Engineer: The binder covers a surface of strands and adjoining loops, mixing hydrophobic and charged side chains, on a DUF3833 domain-containing protein from Rhodospirillales.

The target sequence is: MRAMIAGLGAMLLLAGCGGGMRIDDFAAGKPELRLEQFFSGKTRAAGLFEDRFGKVRRTFVVDIVGTWDGTTLTLDEDFTYNDGEKQRRIWRLTRTGDRLWEGRADDVIGVAIGREAGNAFQFSYRINLKVGDSLWEVRFDDWMFRIDEETVLNTARVYRWGIWIGTVQLAFRRLPA

The starting minibinder is: FKLTAEEGMDVLVILLEELPPRLRRAVERLKENPGDEEAKEEIKEIIKHAIQSFKEMIELIEQ

Predicted structure:
Amino acid sequence: MRAMIAGLGAMLLLAGCGGGMRIDDFAAGKPELRLEQFFSGKTRAAGLFEDRFGKVRRTFVVDIVGTWDGTTLTLDEDFTYNDGEKQRRIWRLTRTGDRLWEGRADDVIGVAIGREAGNAFQFSYRINLKVGDSLWEVRFDDWMFRIDEETVLNTARVYRWGIWIGTVQLAFRRLPA
Amino acid sequence: FKLTAEEGMDVLVILLEELPPRLRRAVERLKENPGDEEAKEEIKEIIKHAIQSFKEMIELIEQ
């Protein structure tokens, strides 16, 4: 009993340090999410930023045009915020292996690393977040889940200096060709 | 994705409210074990982040 308790305690500590979700937990999930299949063409997203206390601070829509060249998926994102402010952002996502991705954008620090499994995609990256006229380095722990043929749900925790400051949530919908 | 200056001020208050309890815990760790180099480094990082947060607030209120 003491050896089992000690072993269980160590395993629990490691699990706690590794967080709650791992991408391979979703390997059997359906429908399958392949980024180039879902995001090629036109997609519209609607989303919000909720601070760590649950207060919605921003809402926005994103019109997205995705282009796949056989290796790199380019996502041209056109944000419109609830106050009428605009933002354009371009992701370049390069497939580097089976269900493995590297992402680049002008605001991304270094290279974003992404993995697909089943109906899920997980993306970890740091950005220079525009805050008024200022730039803040933040980290995103970004998850996407395809829930039907036309819909992906997205939840991304945002951290500054390891402090969770809020969550960005989006629903993506594929648009007819 | 971006925030306005006003939303940034709200987030800075959230960040600043997180620092005192973290500082208190790190100081208690160092008092219990004066050779705890991780506690020393954590205290320095917390102070650095507080200073940066005050500078960022000044930048935002001038916009």
């Amino acid at each position: 009993m003491r050896a089992m308790i000690a072993g269980l305690g160590a395993m629990l500590l490691l699990a706690g340090c590794g967080g709650g979700m791992r991408i391979d937990d979703f390997a059997a999930g359906k429908p399958e999410l392949r980024l180039e299949q879902f995001f090629s063409g036109k997609t519209r997203a609607a989303g919000l930023f909720e601070d760590r206390f649950g207060k919605v601070r921003r809402t926005f829509v994103v019109d997205i045009v995705g282009t796949w060249d056989g290796t790199t998926l380019t996502l041209d994102e056109d944000f419109t915020y609830n106050d009428g402010e605009k933002q354009r952002r371009i992701w370049r996502l390069t497939r580097t292996g089976d269900r493995l991705w590297e992402g680049r954008a002008d605001d991304v620090i270094g290279v974003a690393i992404g993995r697909e499994a089943g109906n899920a995609f997980q993306f970890s990256y740091r950005i220079n977040l525009k805050v008024g006229d200022s730039l803040w380095e933040v980290r995103f722990d970004d998850w996407m889940f395809r829930i039907d043929e036309e819909t992906v749900l997205n939840t991304a925790r945002v951290y500054r200096w390891g402090i969770w400051i809020g969550t960005v949530q989006l629903a993506f919908r594929r648009l007819p060709a | 994705f971006k925030l306005t200056a006003e939303e940034g001020m709200d987030v800075l208050v959230i960040l600043l409210e997180e620092l005192p309890p973290r500082l208190r815990r790190a100081v208690e760790r160092l008092k219990e074990n004066p050779g705890d180099e991780e506690a020393k480094e954590e205290i320095k990082e917390i102070i650095k982040h507080a200073i940066q947060s005050f500078k960022e607030m000044i930048e935002l209120i001038e916009q």

Analyst: Every structure and binding effect here is computed, not measured. Replacements are in the binder, and the residues they touch are the target's. Each mutant is compared with the parent sequence, the best design so far.

Engineer: Binder F1 sits against target F49, F60, L129 and V168, while E7 forms a salt bridge with R58. Is F1D/E7K worse at binding than the parent sequence?

Analyst: Yes, predicted to be far worse, with no reliable pose. Charge in a hydrophobic pocket and lysine facing arginine could both hurt.

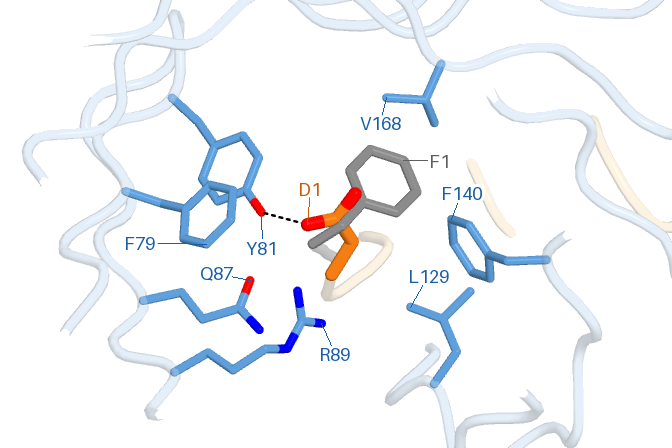
F1D near target Y81, L129 and V168, with the old side chain gray, the new orange and target residues blue. Here and below, any dashes link polar atoms that lie close in one sampled model; the text counts only contacts that most of the models share.

Engineer: F1Y/L12Y/E17P/S53K changes that pocket residue, plus L12 on target W136, E17 grazing F53 and S53 on W161. Is binding preserved, improved or reduced?

Analyst: Greatly reduced in the prediction, with no dependable placement. Proline may disrupt the first helix, but the four effects can't be separated.

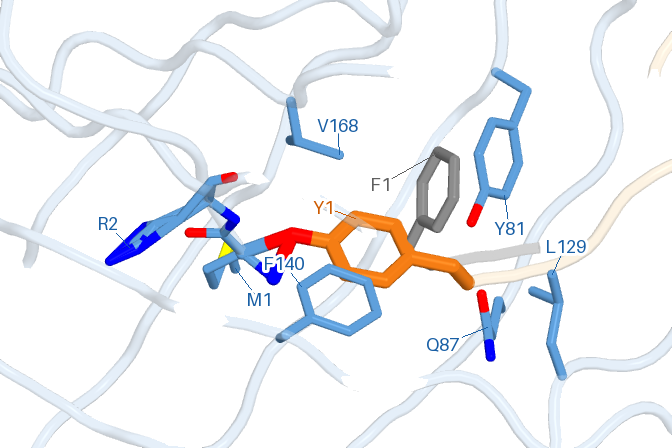
F1Y near target Y81, L129 and F140.

Engineer: Assess whether L3I/Q52I/E56Y/Q63F damages binding. L3 nestles among target F49, R58, L129 and V131, and Q52 touches W161. E56 meets W136 and R160, while Q63 hydrogen-bonds to D133 and S134.

Analyst: It does; predicted binding suffers badly, and the pose is uncertain. Removing the acid facing R160 and branching the side chain differently at position 3 are plausible causes.

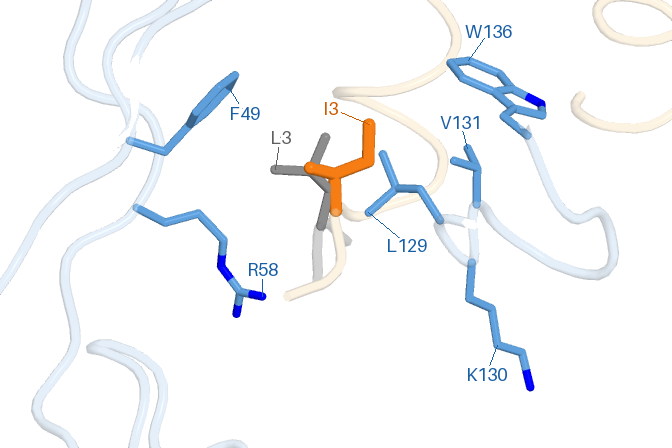
L3I near target F49, L129 and V131.

Engineer: K2 pairs with target E85, L3 touches F49, S53 meets W161 and E56 pairs with R160. Does K2E/L3F/S53R/E56R bind worse?

Analyst: Yes, far worse as modelled, without a trustworthy pose. Both salt bridges would become like-charge encounters, which probably contributes.

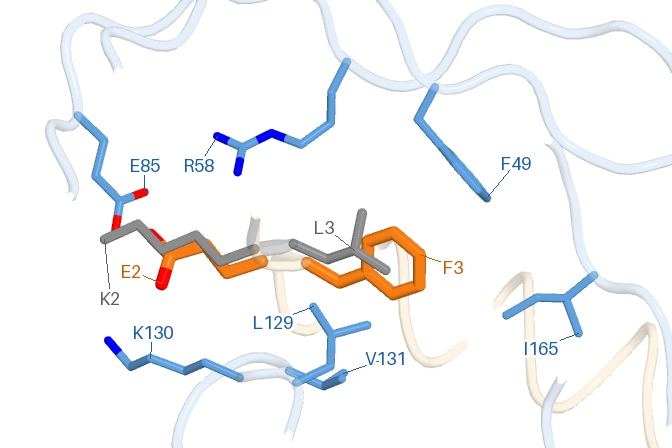
K2E/L3F near target F49, E85 and V131.

Engineer: F1 occupies the pocket, L15 lies on target R160, W161, I163 and I165, E18 pairs with R52, and L60 touches V131. How does binding fare after F1H/L15M/E18D/L60M?

Analyst: It is predicted to fall sharply. Both methionines and D18 keep those partners, but H1 trades the original hydrophobic contacts for F140, and binder K2 loses hydrogen bonds to Y81 and K86. That suggests trouble at the binder's N-terminus.

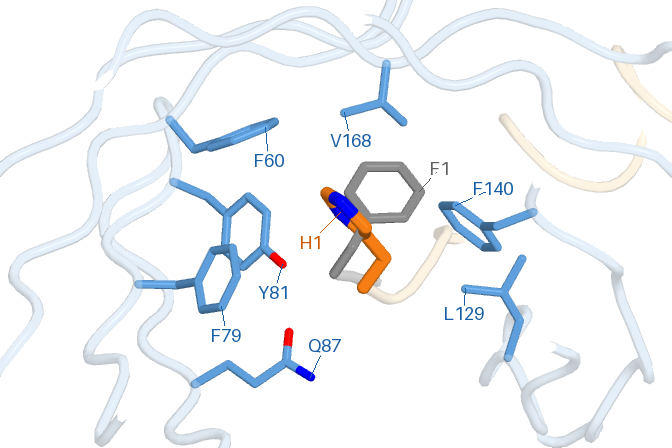
F1H near target F60, Q87 and F140.

Engineer: Does E7Y/V11A/I14S/L15N damage binding? E7 pairs with target R58, V11 touches W136 and I165, I14 spans D51 to F53, and L15 covers the W161 patch.

Analyst: It does, severely, by computation. Y7 reaches F49, R57 and the I165 backbone, but A11 keeps only W136, S14 only F53, and N15 just brushes I163. Stripping the helix's hydrophobic face likely outweighs the new contacts.

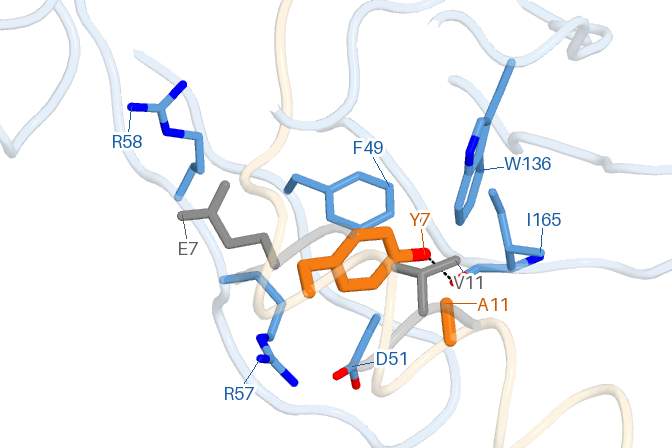
E7Y/V11A near target R57, W136 and I165.

Engineer: D10 and E56 form salt bridges with target R57 and R160, respectively. Is D10L/E56A worse than the parent sequence?

Analyst: Yes, predicted binding is worse. L10 still rests on R57 and A56 skims W136, but both bridges are gone, which probably explains the decline.

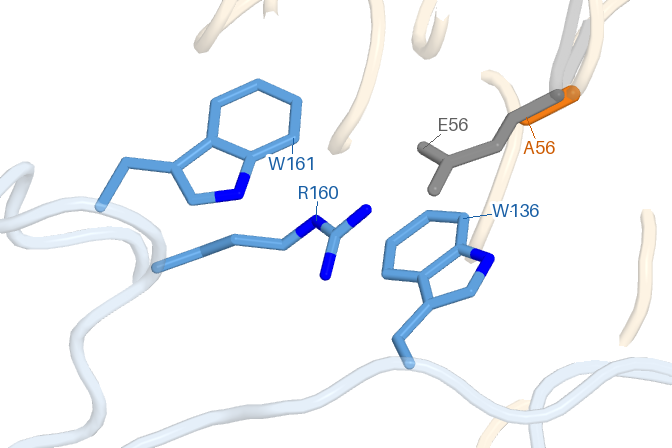
E56A near target W136, R160 and W161.

Engineer: L3 lies between target F49, R58, L129 and V131, and E56 pairs with R160. Is binding preserved, improved or reduced following L3Y/E56W?

Analyst: Much reduced, in the model. Y3 leaves L129 for I165, and neighboring K2 loses its backbone bonds to R58 and Y81. W56 touches W136 and R160 without a salt bridge. Tyrosine may be too bulky to keep the binder's loop seated.

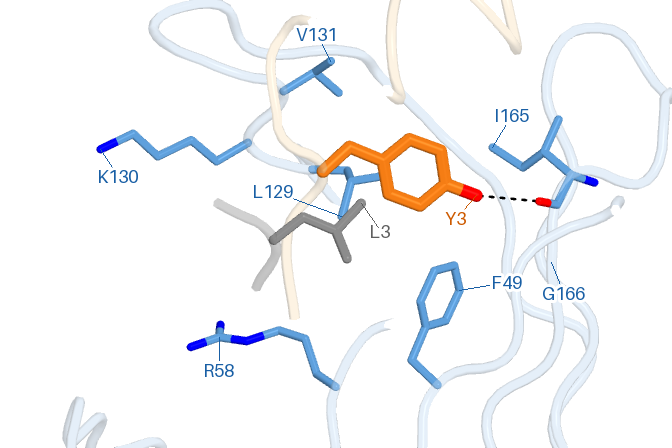
L3Y near target F49, L129 and I165.

Engineer: G8 hardly reaches target V131 and W136, and S53 touches W161. Assess whether G8M/S53M harms binding.

Analyst: It does; computed binding drops steeply. M8 contacts V131 and W136, and M53 keeps W161, yet binder L60 loses V131 and Q63 its bond to D133. The added bulk may wedge the second helix away.

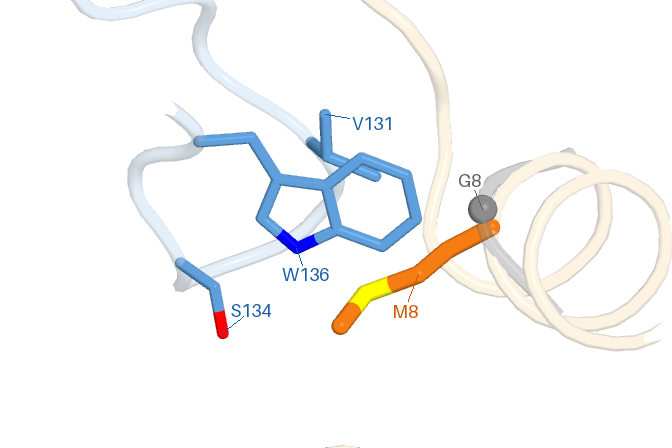
G8M near target V131, S134 and W136.

Engineer: F1 fills the target's F49 pocket, and L15 covers the W161 patch. Is F1E/L15E a weaker binder?

Analyst: Yes, it is expected to be far weaker. E1 makes only backbone hydrogen bonds, to Y81 and Q87. E15 gains a salt bridge with R160 but loses W161 and I165. Polar contacts apparently don't repay the lost hydrophobic burial.

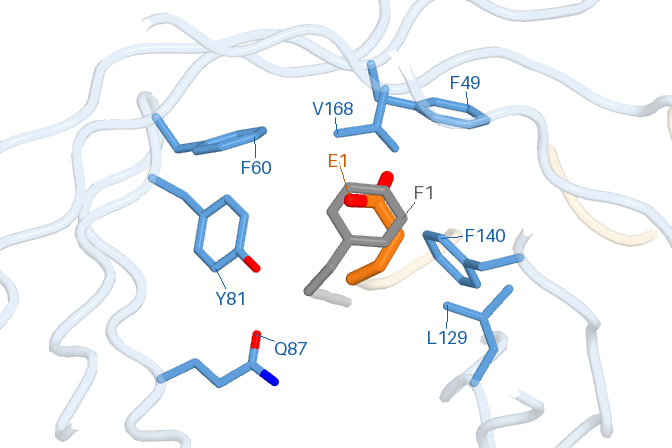
F1E near target F49, Y81 and Q87.

Engineer: E7 pairs with target R58, P21 has no lasting contact, and binder H49 and S53 touch W161. What happens to binding with E7D/P21I/H49Y/S53A?

Analyst: It is predicted to improve, so this becomes the parent sequence. D7 pairs with R57 instead, Y49 and A53 keep W161, and I21 stays off the interface. Binder F1 adds F140, L19 reaches I163, and R22 bonds to the G162 backbone. A snugger fit around W161 may help, though no replacement can be credited alone.

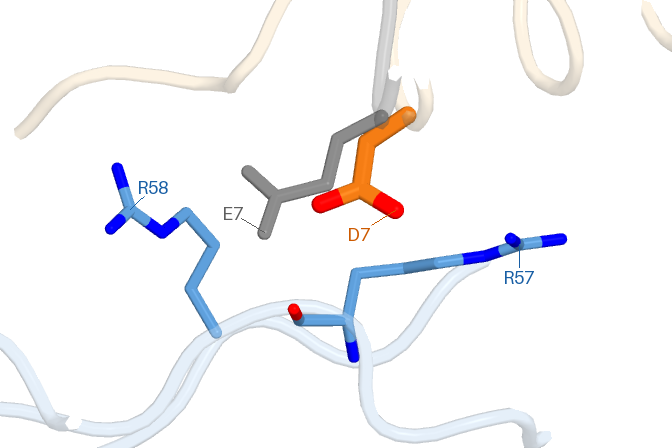
E7D near target R57 and R58.

Engineer: F1 now touches target F49, F60, L129, F140 and V168, and T4 leans on R58. Does F1D/T4V damage binding?

Analyst: It does, heavily, in the prediction. D1 and V4 make only glancing contacts, and binder L3 loses R58. Aspartate is costly to bury and probably leaves the pocket unfilled.

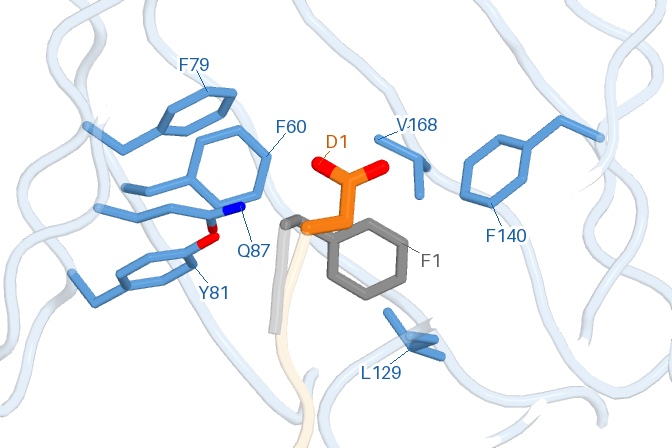
F1D near target F60, L129 and F140.

Engineer: F1 holds the pocket, L3 pairs its backbone with target K130 and G132, L15 covers W161, and E56 bridges to R160. Is F1N/L3P/L15V/E56R worse?

Analyst: Yes, far worse by computation, with no convincing pose. Proline lacks the backbone hydrogen used in such pairing, and arginine may repel R160.

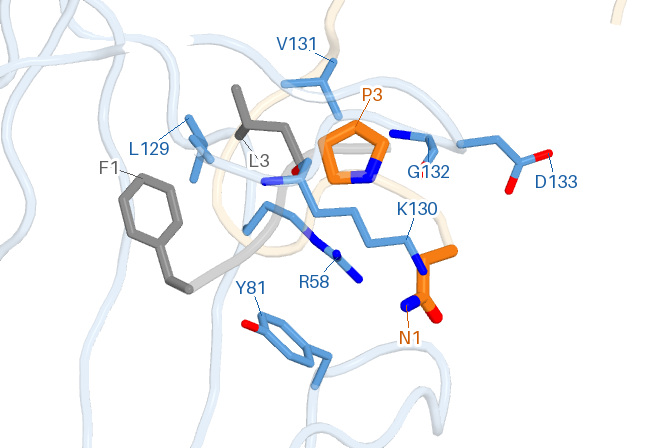
F1N/L3P laid onto the parent sequence's pose, near target L129, K130 and G132.

Engineer: F1 and L3 share target F49 and L129, R22 contacts G162 and I163, and E59 grazes S134. Is binding preserved, improved or reduced with F1N/L3N/R22L/E59Y?

Analyst: Strongly reduced as modelled, and the pose moves. Both asparagines hover near D83, L22 keeps only I163, and Y59 meets D133. Binder K2 loses its bonds to R58, Y81 and E85, suggesting that its hydrophobic neighbors hold it in place.

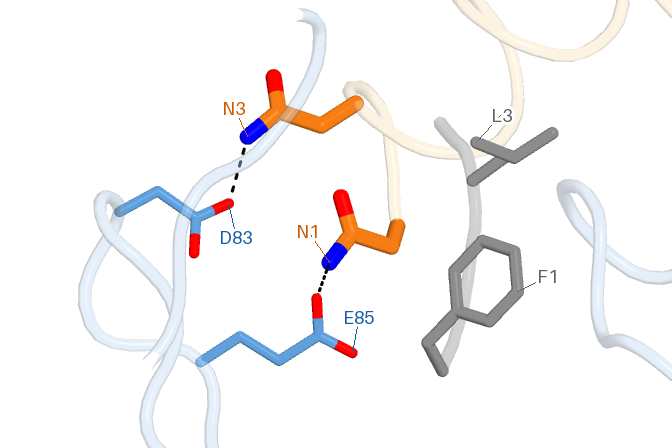
F1N/L3N near target D83 and E85, with the old binder laid onto the new pose.

Engineer: F1 sits in the hydrophobic pocket, and E56 pairs with target R160. Assess whether F1L/E56D damages binding.

Analyst: It doesn't; predicted binding improves, and both replacements join the parent sequence. L1 touches F49 and L129 and makes a backbone hydrogen bond to Q87, while D56 keeps the salt bridge. The pocket apparently needs no aromatic ring, but either replacement could supply the gain.

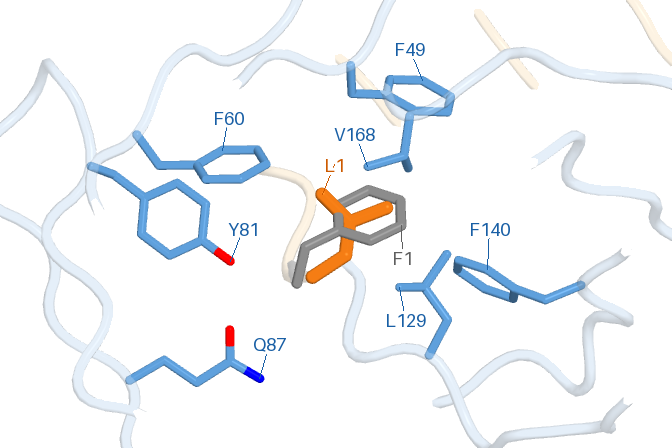
F1L near target F49, Q87 and L129.

Engineer: K2 hydrogen-bonds to target R58, Y81 and K86 and pairs with E85. L3 bonds to the K130 and G132 backbone. Does K2Y/L3I bind worse?

Analyst: Yes, far worse in the prediction. Y2 takes over the pocket, binder L1 moves to Y81 and E85, and I3 keeps its packing but loses the backbone pairing. The loop seems to slip out of register.

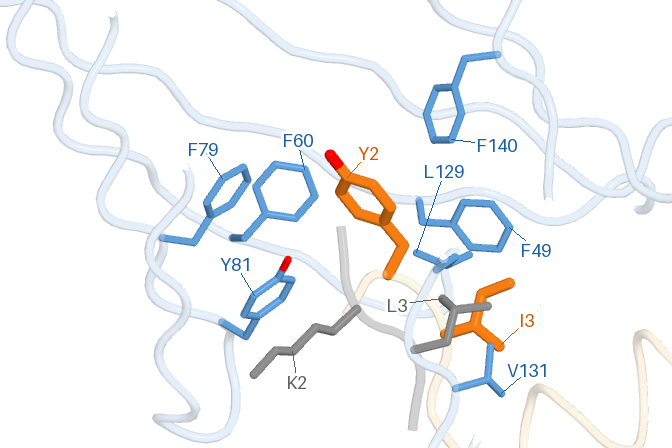
K2Y/L3I near target F49, F60 and V131.

Engineer: K2 pairs with target E85, and R22 contacts G162 and I163. Does binding hold, rise or fall after K2E/R22P?

Analyst: It is expected to fall. E2 retains backbone bonds to R58 and Y81 but sits beside negatively charged E85, and P22 has no stable contact. Repulsion, lost contacts and helix strain may all contribute.

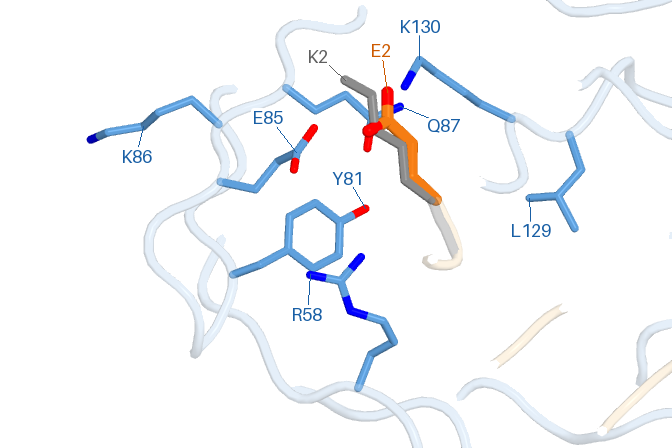
K2E near target R58, Y81 and E85.

Engineer: E18 pairs with target R52 and touches I163, while E42 has no regular partner. Does E18Q/E42Q damage binding?

Analyst: It doesn't; predicted binding is about the same, and the parent sequence stays. Q18 lies against R52 and I163, so this salt bridge appears dispensable.

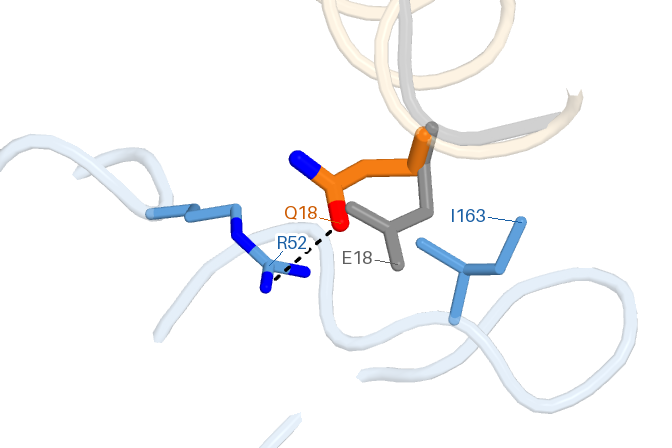
E18Q near target R52 and I163.

Engineer: Which design comes out best?

Analyst: The one carrying F1L/E7D/P21I/H49Y/S53A/E56D, with a confidently modelled interface and far better predicted binding than the start: LKLTAEDGMDVLVILLEELPIRLRRAVERLKENPGDEEAKEEIKEIIKYAIQAFKDMIELIEQ

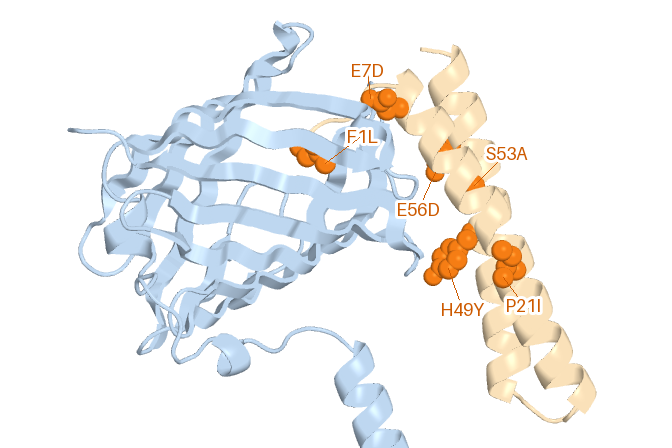
The final complex, with the target pale blue, the binder pale orange and side chains changed from the start as orange spheres.

Engineer: What does this target want from a binder?

Analyst: The predictions favor an N-terminal loop with leucines at binder positions 1 and 3 against target F49 and L129, and lysine between them facing E85. Along the first helix, they favor hydrophobic V11, I14 and L15, with acids at 7 and 10 facing target R57. On the second, they favor an acid at 56 for target R160, and tyrosine at 49 with a small residue at 53 against W161.

Because replacements come in groups, these preferences are inferred. The predictions argue against polar residues at binder position 1, replacing K2 or L3, bulk at 8 and 53, new helix prolines, and reversing charges in interface salt bridges.